# Nanobody replacements against a Thermus thioredoxin

The target is a thiol-disulfide isomerase-like thioredoxin from Thermus, possibly one domain of a larger protein, and the binder is a 115-residue nanobody.

Target sequence: MVLDPSVWASGLARSPGTPLAFVLALVEDWCPDCQQAIPVLAKAAGERARFFLRDQNPHLREAYRLGEKRIVPTFVFLDGGFRELARWYGRAGLPPGGPGEVYHARFPQWAEAMREEWARLLNPP

Starting nanobody: EVQLVESGGGLVQTGDSLRLSCAASGSIFSISVLAWFRQAPGKQRELVARVTPGGDTKYADFAKVRFTISRDTAKQTVYLQMSSLRPEDTAVYYCAVENQYDTYWGQGTQVTVSS

Co-folded model of the target and the binder:
């Protein structure tokens, strides 16, 4: 299953009355999508971002799977009680896949799309 | 579908060497990240070493000097050469084939290093 940005973007929402406390970021350093998303999240969320390697954290890997897939990157937006506010599986606004050069040249667009998807969760009014 | 079979584990003495092997089936071997992990009783599973399809390697700090990951794409086999083994290297060692969407694990092979 490949997540459509429009489907995923519509699912990102802050729970009313429950402020964001952490972003649990399940990643792997060899993953190209993670390499692009990690610095964007780190800058946007600061100390609220907590990074975990998927394959060293099997309980997280299973808890945040999407159907039969254990996707990296996966960002889980949590309140102070560790209740899930939203979940993001990457591929926000990504164009159809192509050679590495096309993928990297589009990073500025994807970085902006990612920041926009997360904006209300990270910077509440 | 990927099936992974580790071999080469056993009981050895401090200072010994072992070579672990992991034979894989399936078409994704040559395009996947290949890794060895280990898990000691009561501890979390931890990376030992990995190699990307491009040949880039990464080792845990405890493994950098003493262990070497390698692969043979024609045989669809990944290896872990372990030298100067210590009791703290005692664990179940797992090979893994990793990509962005999942990780496939072997059953594990026990390595026990006695004093």
């Amino acid at each position: 299953m490949v997540l459509d940005p429009s489907v995923w973007a519509s699912g990102l929402a802050r729970s009313p009355g429950t402020p964001l406390a952490f972003v649990l970021a399940l990643v792997e350093d060899w993953c190209p999508d993670c390499q692009q998303a990690i610095p964007v999240l780190a800058k946007a969320a600061g100390e609220r971002a907590r990074f975990f390697l998927r394959d060293q954290n099997p309980h997280l890997r299973e808890a945040y799977r999407l159907g039969e897939k254990r996707i990296v990157p996966t960002f889980v937006f949590l309140d102070g009680g560790f209740r899930e506010l939203a979940r993001w599986y990457g591929r926000a606004g990504l164009p159809p896949g192509g050679p590495g050069e096309v993928y990297h040249a589009r990073f500025p667009q994807w970085a902006e799309a990612m920041r926009e998807e997360w904006a209300r969760l990270l910077n509440p009014p | 579908e990927v099936q992974l079979v580790e071999s080469g584990g056993g009981l050895v003495q401090t200072g010994d060497s072992l070579r672990l092997s992991c034979a894989a089936s399936g078409s994704i071997f040559s395009i996947s990240v290949l890794a060895w992990f280990r898990q000691a009783p009561g501890k979390q599973r931890e990376l030992v070493a990995r190699v990307t399809p491009g040949g880039d390697t990464k080792y845990a700090d405890f493994a950098k000097v003493r262990f070497t990951i390698s692969r043979d794409t024609a045989k669809q086999t990944v290896y872990l050469q372990m030298s100067s083994l210590r009791p703290e290297d005692t664990a179940v060692y797992y090979c893994a084939v990793e990509n962005q969407y999942d990780t496939y694990w072997g059953q594990g092979t026990q390595v026990t290093v006695s004093s």

The site spans the target's Asp29 to Asp33, helical Arg54 to Arg61, and the loop from Glu68 to Pro73. The nanobody meets it mainly through CDR3. Numbering is sequential along each chain, not by an antibody scheme. All structures and binding changes here are computed, not measured.

## 1. N99M

The binder's Asn99, in CDR3, hydrogen-bonds through its backbone to target Arg54. Introduced into the starting design, N99M produces a large predicted loss in binding. No reliable pose emerges, and a backbone contact offers no clear explanation.

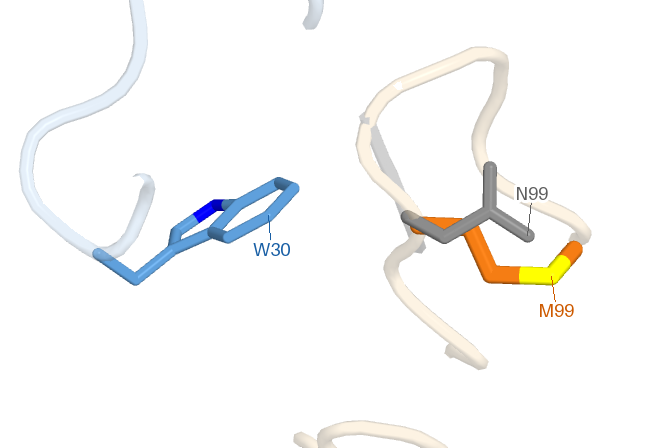
N99M near target Trp30, with the old side chain gray, the new one orange and target residues blue. Each close-up shows one of several predicted models, with close polar atoms joined by dashes; the text counts only contacts that most of the models share.

## 2. T103Y

Thr103 in CDR3 hydrogen-bonds to target Arg54 and Asp55, rests against Asp55, and bonds through its backbone to Arg61. T103Y greatly impairs predicted binding. The pose is uncertain, but an aromatic ring may be too large here.

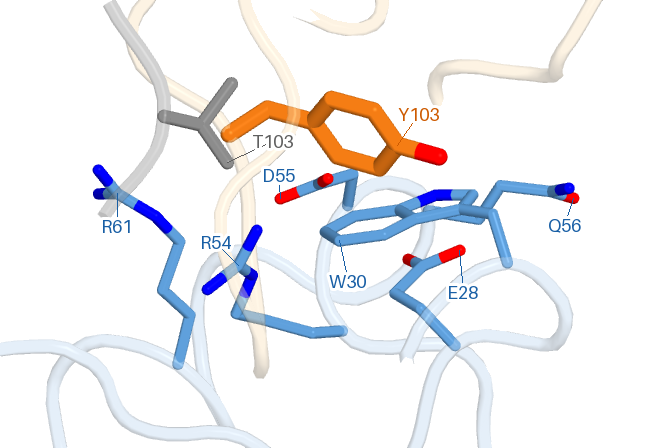
T103Y laid onto the earlier pose, with target Arg54, Asp55 and Arg61.

## 3. T103V

T103V swaps the hydroxyl of that same threonine, beside target Arg54 and Asp55, for a methyl. The computed effect is unfavorable, with no dependable pose. Since valine is about threonine's size, the hydroxyl probably matters.

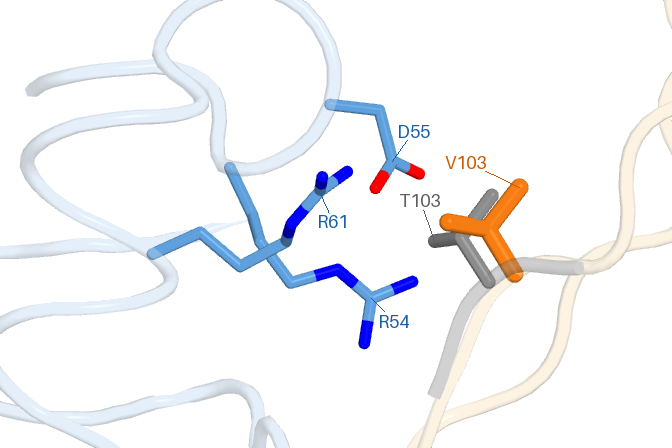
T103V beside target Arg54, Asp55 and Arg61.

## 4. Y101H

Tyr101 in CDR3 pairs backbone to backbone with target Arg70. The model suggests that Y101H loosens binding greatly. The binder cannot be placed reliably, and the backbone bond, which histidine could also make, does not explain why.

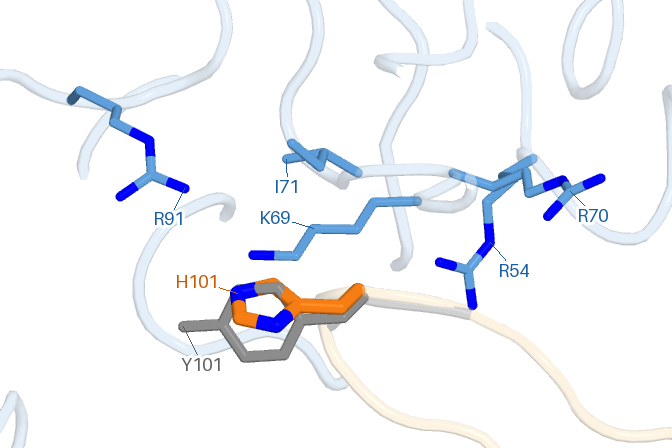
Y101H near target Lys69, Arg70 and Ile71.

## 5. E98K

Glu98 in CDR3 lies against target Trp30, close to the like charges of Glu28 and Asp55. E98K produces a large predicted loss and no trustworthy pose. Reversing the charge looks attractive, but lysine may be poorly accommodated beside Trp30 and the nearby target Arg54.

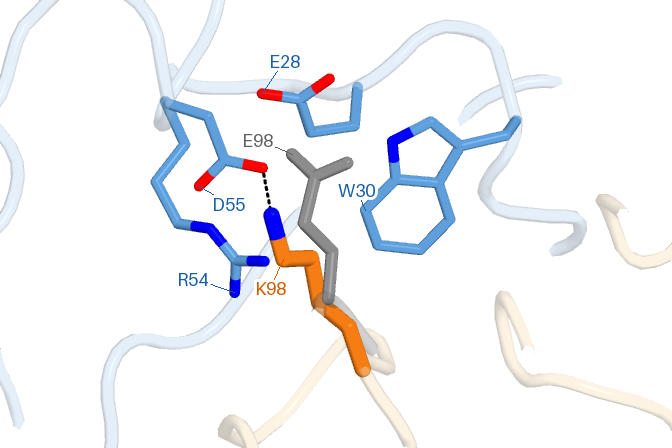
E98K among target Glu28, Trp30, Arg54 and Asp55.

## 6. D102Q

Asp102 in CDR3 forms salt bridges with target Arg61 and Arg70. D102Q severely impairs predicted binding. The pose is unresolved, though a neutral amide cannot make those bridges, which is the likely cost.

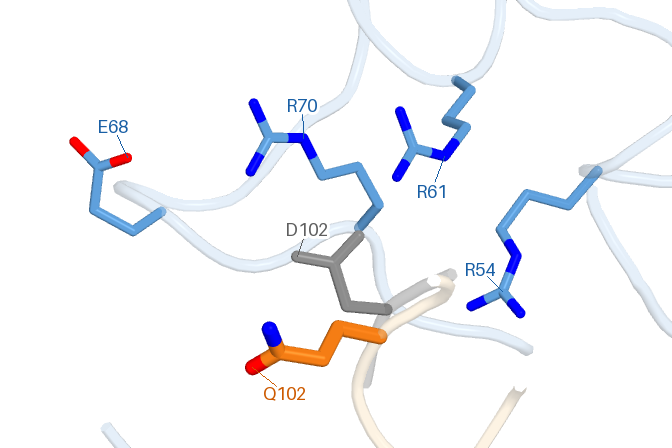
D102Q laid onto the earlier pose, with target Arg61 and Arg70.

## 7. Y101I

Y101I puts a branched aliphatic residue where tyrosine's backbone meets target Arg70. The computed effect is strongly unfavorable. No firm pose results, so the cause remains open, although branching next to the backbone could strain the loop.

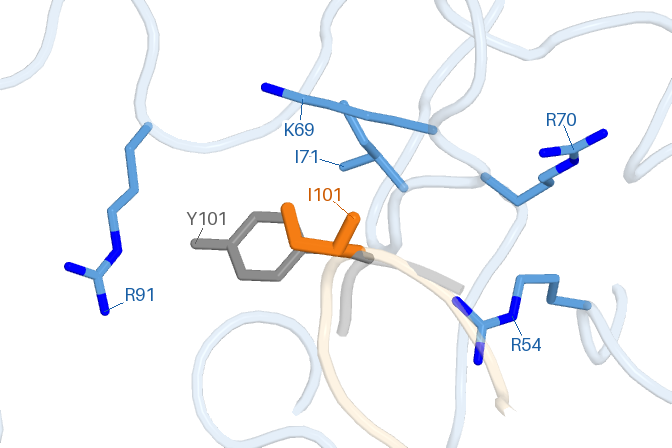
Y101I near target Lys69, Arg70 and Ile71.

## 8. Q100P

Gln100 in CDR3 touches target Cys31, Asp33 and Val72, hydrogen-bonds to Asp33 and the Val72 backbone, and uses its own backbone to bond with Arg54 and Val72. The model suggests that Q100P loosens binding. The pose is uncertain, but proline lacks both the side-chain amide and a backbone NH, so it probably disrupts this network.

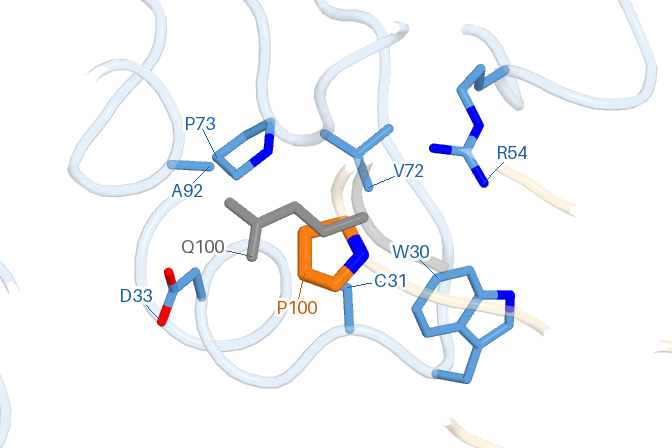
Q100P with target Cys31, Asp33, Arg54 and Val72.

## 9. V33L

The binder's Val33, in CDR1, sits against target Trp30. V33L produces a large predicted loss, without a credible pose. There may be no room for a longer side chain against the indole.

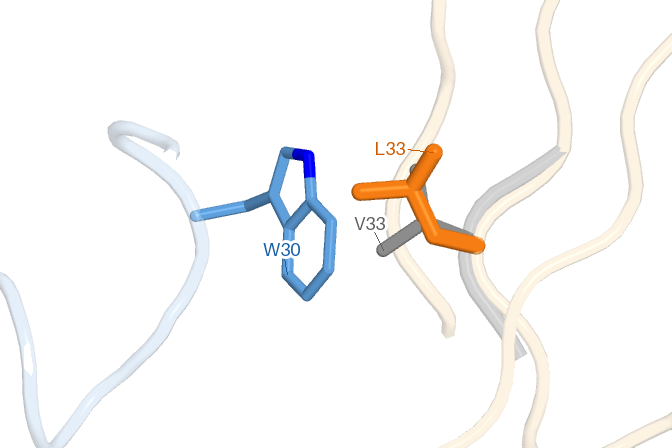
V33L laid onto the earlier pose, with target Trp30.

## 10. E98M

E98M removes the binder's acid lying against target Trp30 and near Glu28 and Asp55. It improves predicted binding and becomes the current lead. Met98 keeps the Trp30 contact, although binder Gln100 loses its packing with target Cys31 and Val72. Given the lysine result, an uncharged, hydrophobic side chain seems to suit this spot better than either charge.

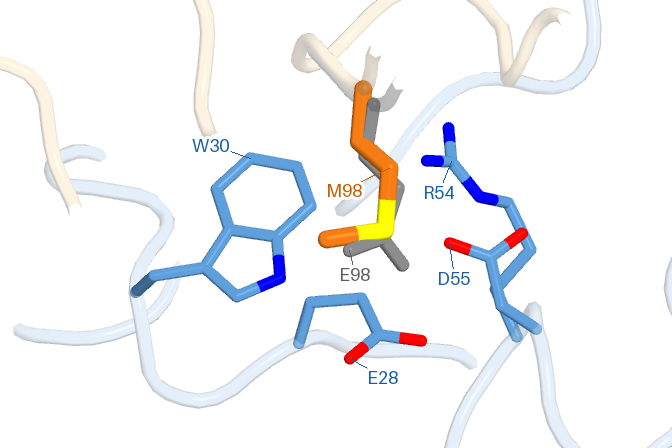
E98M among target Glu28, Trp30, Arg54 and Asp55.

## 11. T52L

Thr52 in CDR2 only grazes target Trp30. The computed effect of T52L is neutral, and it is not kept. Leu52 packs against Trp30 while binder Arg50 stops doing so, perhaps trading one contact for another.

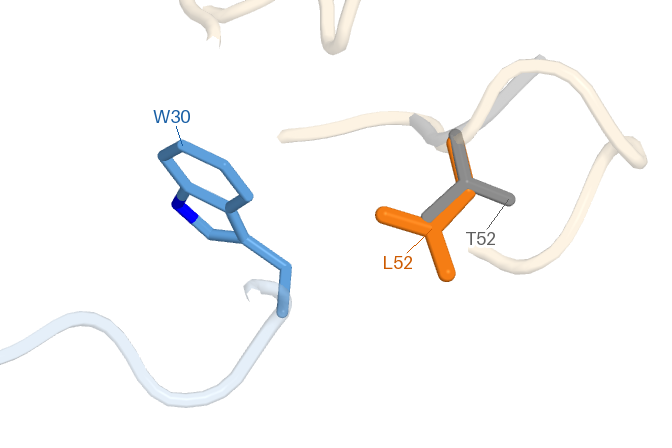
T52L beside target Trp30, with the old binder laid onto the new pose.

## 12. D102G

In the current lead, Asp102 bridges target Arg61 and Arg70 and also leans on Arg70. The model suggests that D102G loosens binding. Glycine only brushes target Arg54 and Arg70, and binder Thr103 loses its backbone bond to Arg61. The acid probably anchors its neighbor as well as pairing charges.

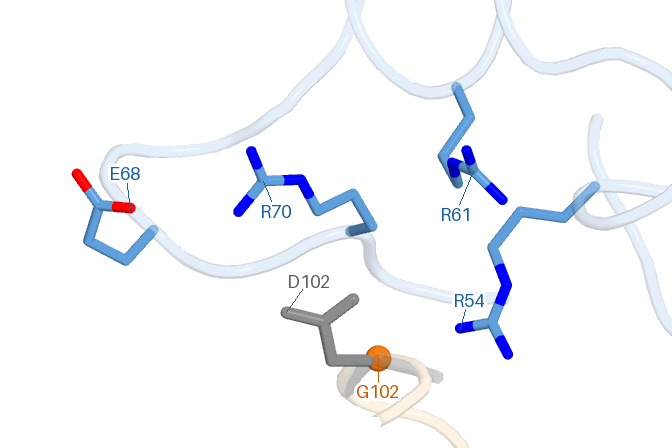
D102G near target Arg54, Arg61 and Arg70.

## 13. Q100L

Gln100 in the current lead pairs with the backbone of target Val72. Q100L produces a predicted loss in binding. Leucine keeps that pairing and adds contact with target Cys31, so the contacts do not explain the loss. The spot may simply prefer a polar amide.

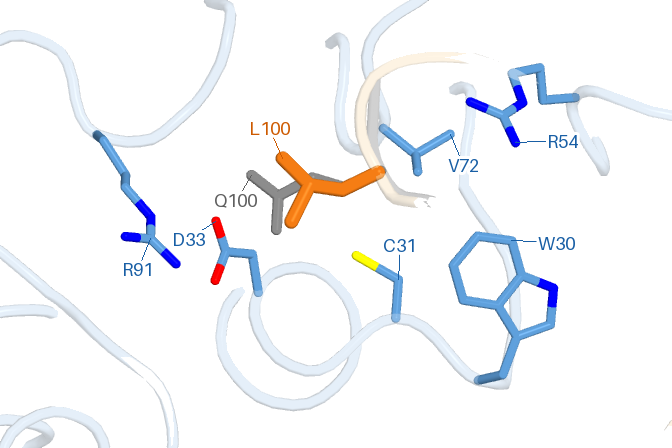
Q100L with target Cys31, Asp33 and Val72.

## 14. T103Q

T103Q lengthens the polar residue that bonds to target Arg54, Asp55 and Arg61. It greatly impairs predicted binding. Gln103 hydrogen-bonds to Asp55 and Arg61 and packs against both arginines, while binder Met98 and Gln100 gain packing. However, binder Asp102 loses its salt bridge to Arg61, suggesting that the longer side chain disturbs a more valuable contact.

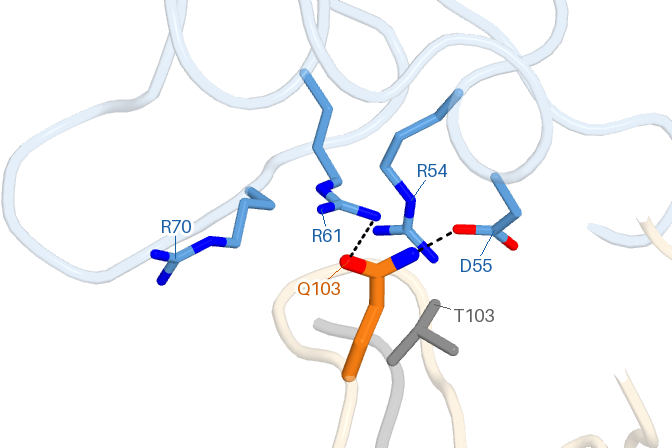
T103Q among target Arg54, Asp55, Arg61 and Arg70.

## 15. N99M

N99M returns, now beside Met98, at the residue whose backbone bonds to target Arg54. The computed effect is favorable, and E98M+N99M becomes the current lead. The backbone bond persists. Binder Met98 now touches target Asp55, and binder Gln100 gains contact with Cys31 and a backbone bond to Arg54, while binder Arg50 leaves Trp30.

Methionine may help by reseating the loop. Only position 98 differs from design 1, so the predicted benefit depends on that neighbor.

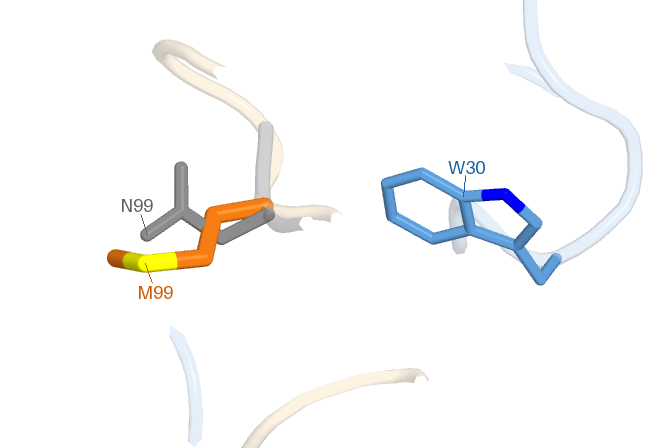
N99M near target Trp30.

## 16. D102R

D102R reverses the charge that bridges target Arg61 and Arg70. The model suggests that it loosens binding greatly. The nanobody adopts a different pose, with Arg102 just skimming target Gln56. Repulsion from the two target arginines is a likely cause.

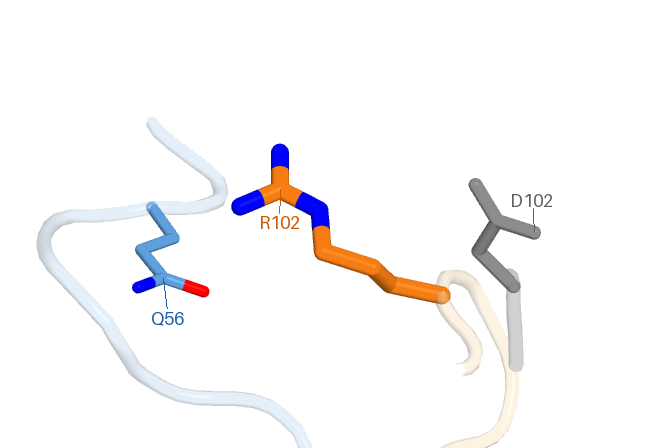
D102R near target Gln56, with the old binder laid onto the new pose.

## 17. T103S

T103S trims a methyl from the threonine that bonds to target Arg54, Asp55 and Arg61. It produces a predicted gain and is carried into the current lead. Ser103 gives up the Arg54 bond and the packing on Asp55, but hydrogen-bonds to Asp55 and Arg61 and keeps its backbone bond to Arg61. A small hydroxyl-bearing residue seems to fit best, consistent with the tyrosine, valine and glutamine results.

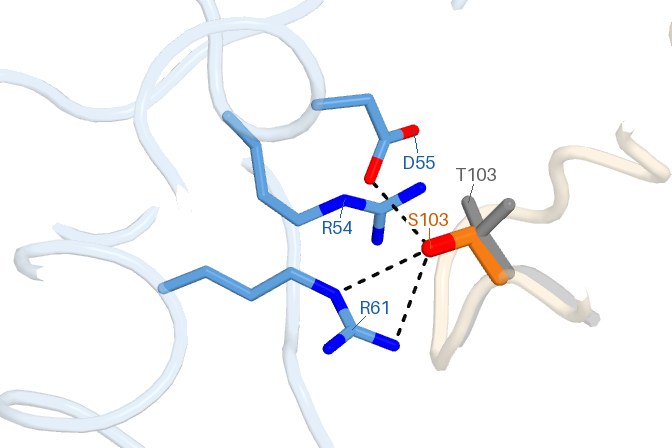
T103S beside target Arg54, Asp55 and Arg61.

## 18. Y101L

Tyr101 now rests on target Ile71 as well as pairing with the Arg70 backbone. Y101L leaves predicted binding about the same and is not kept. Leucine retains the backbone bond but not the Ile71 contact, so the ring appears dispensable in this lead. Histidine and isoleucine were tried on the starting design, so the contrast could reflect either side chain or background.

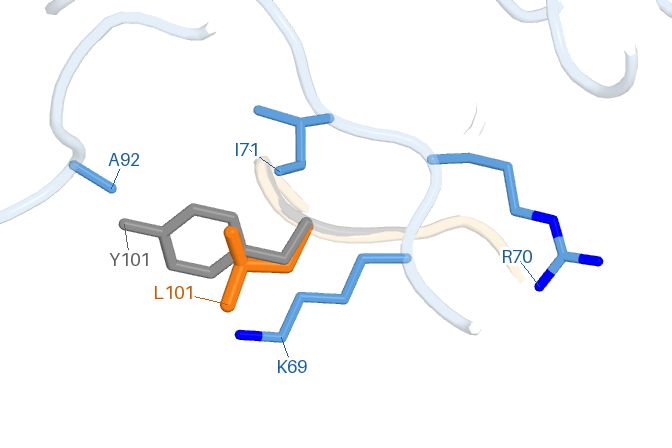
Y101L near target Lys69, Arg70 and Ile71.

## What the target wants

The best design carries E98M+N99M+T103S. Its predicted binding is far better than the start's, and its interface is modeled with confidence.

Final nanobody: EVQLVESGGGLVQTGDSLRLSCAASGSIFSISVLAWFRQAPGKQRELVARVTPGGDTKYADFAKVRFTISRDTAKQTVYLQMSSLRPEDTAVYYCAVMMQYDSYWGQGTQVTVSS

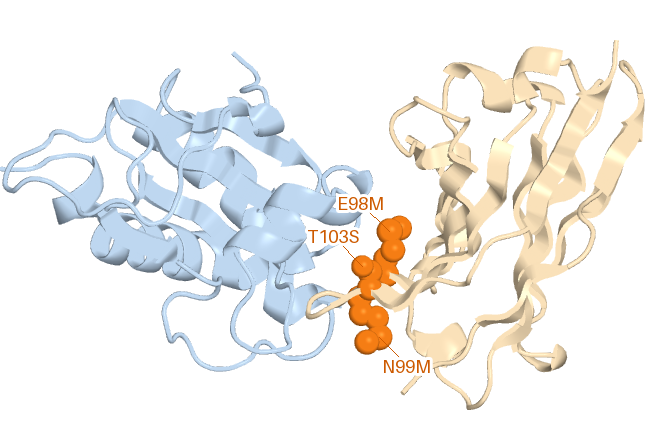
The final complex, with the target pale blue, the binder pale orange and side chains that differ from the start as orange spheres.

The predictions favor a CDR3 that combines hydrophobic contact with a closely fitted polar network. Binder position 98 does best with uncharged methionine against target Trp30 and Asp55, and methionine at 99 helps once that is in place. Position 100 favors glutamine, bonding to target Asp33 and Val72. Position 101 pairs with the target's Arg70 backbone and accepts tyrosine or leucine in the final background. Position 102 favors aspartate between target Arg61 and Arg70, and 103 a small hydroxyl, preferably serine.

Outside CDR3, binder Val33 meets target Trp30, Arg50 and Lys58 form salt bridges with target Asp29, and framework Phe37 and Trp105 rest on target Asp55. Of these, only Val33 was varied.

The predictions argue against a charge at 98, proline or leucine at 100, loss or reversal of the acid at 102, and bulk or a missing hydroxyl at 103. On the starting design they also disfavor leucine at 33 and histidine or isoleucine at 101. Extra contacts alone do not ensure a predicted gain, and a rejected replacement can merit another try after its neighbor changes.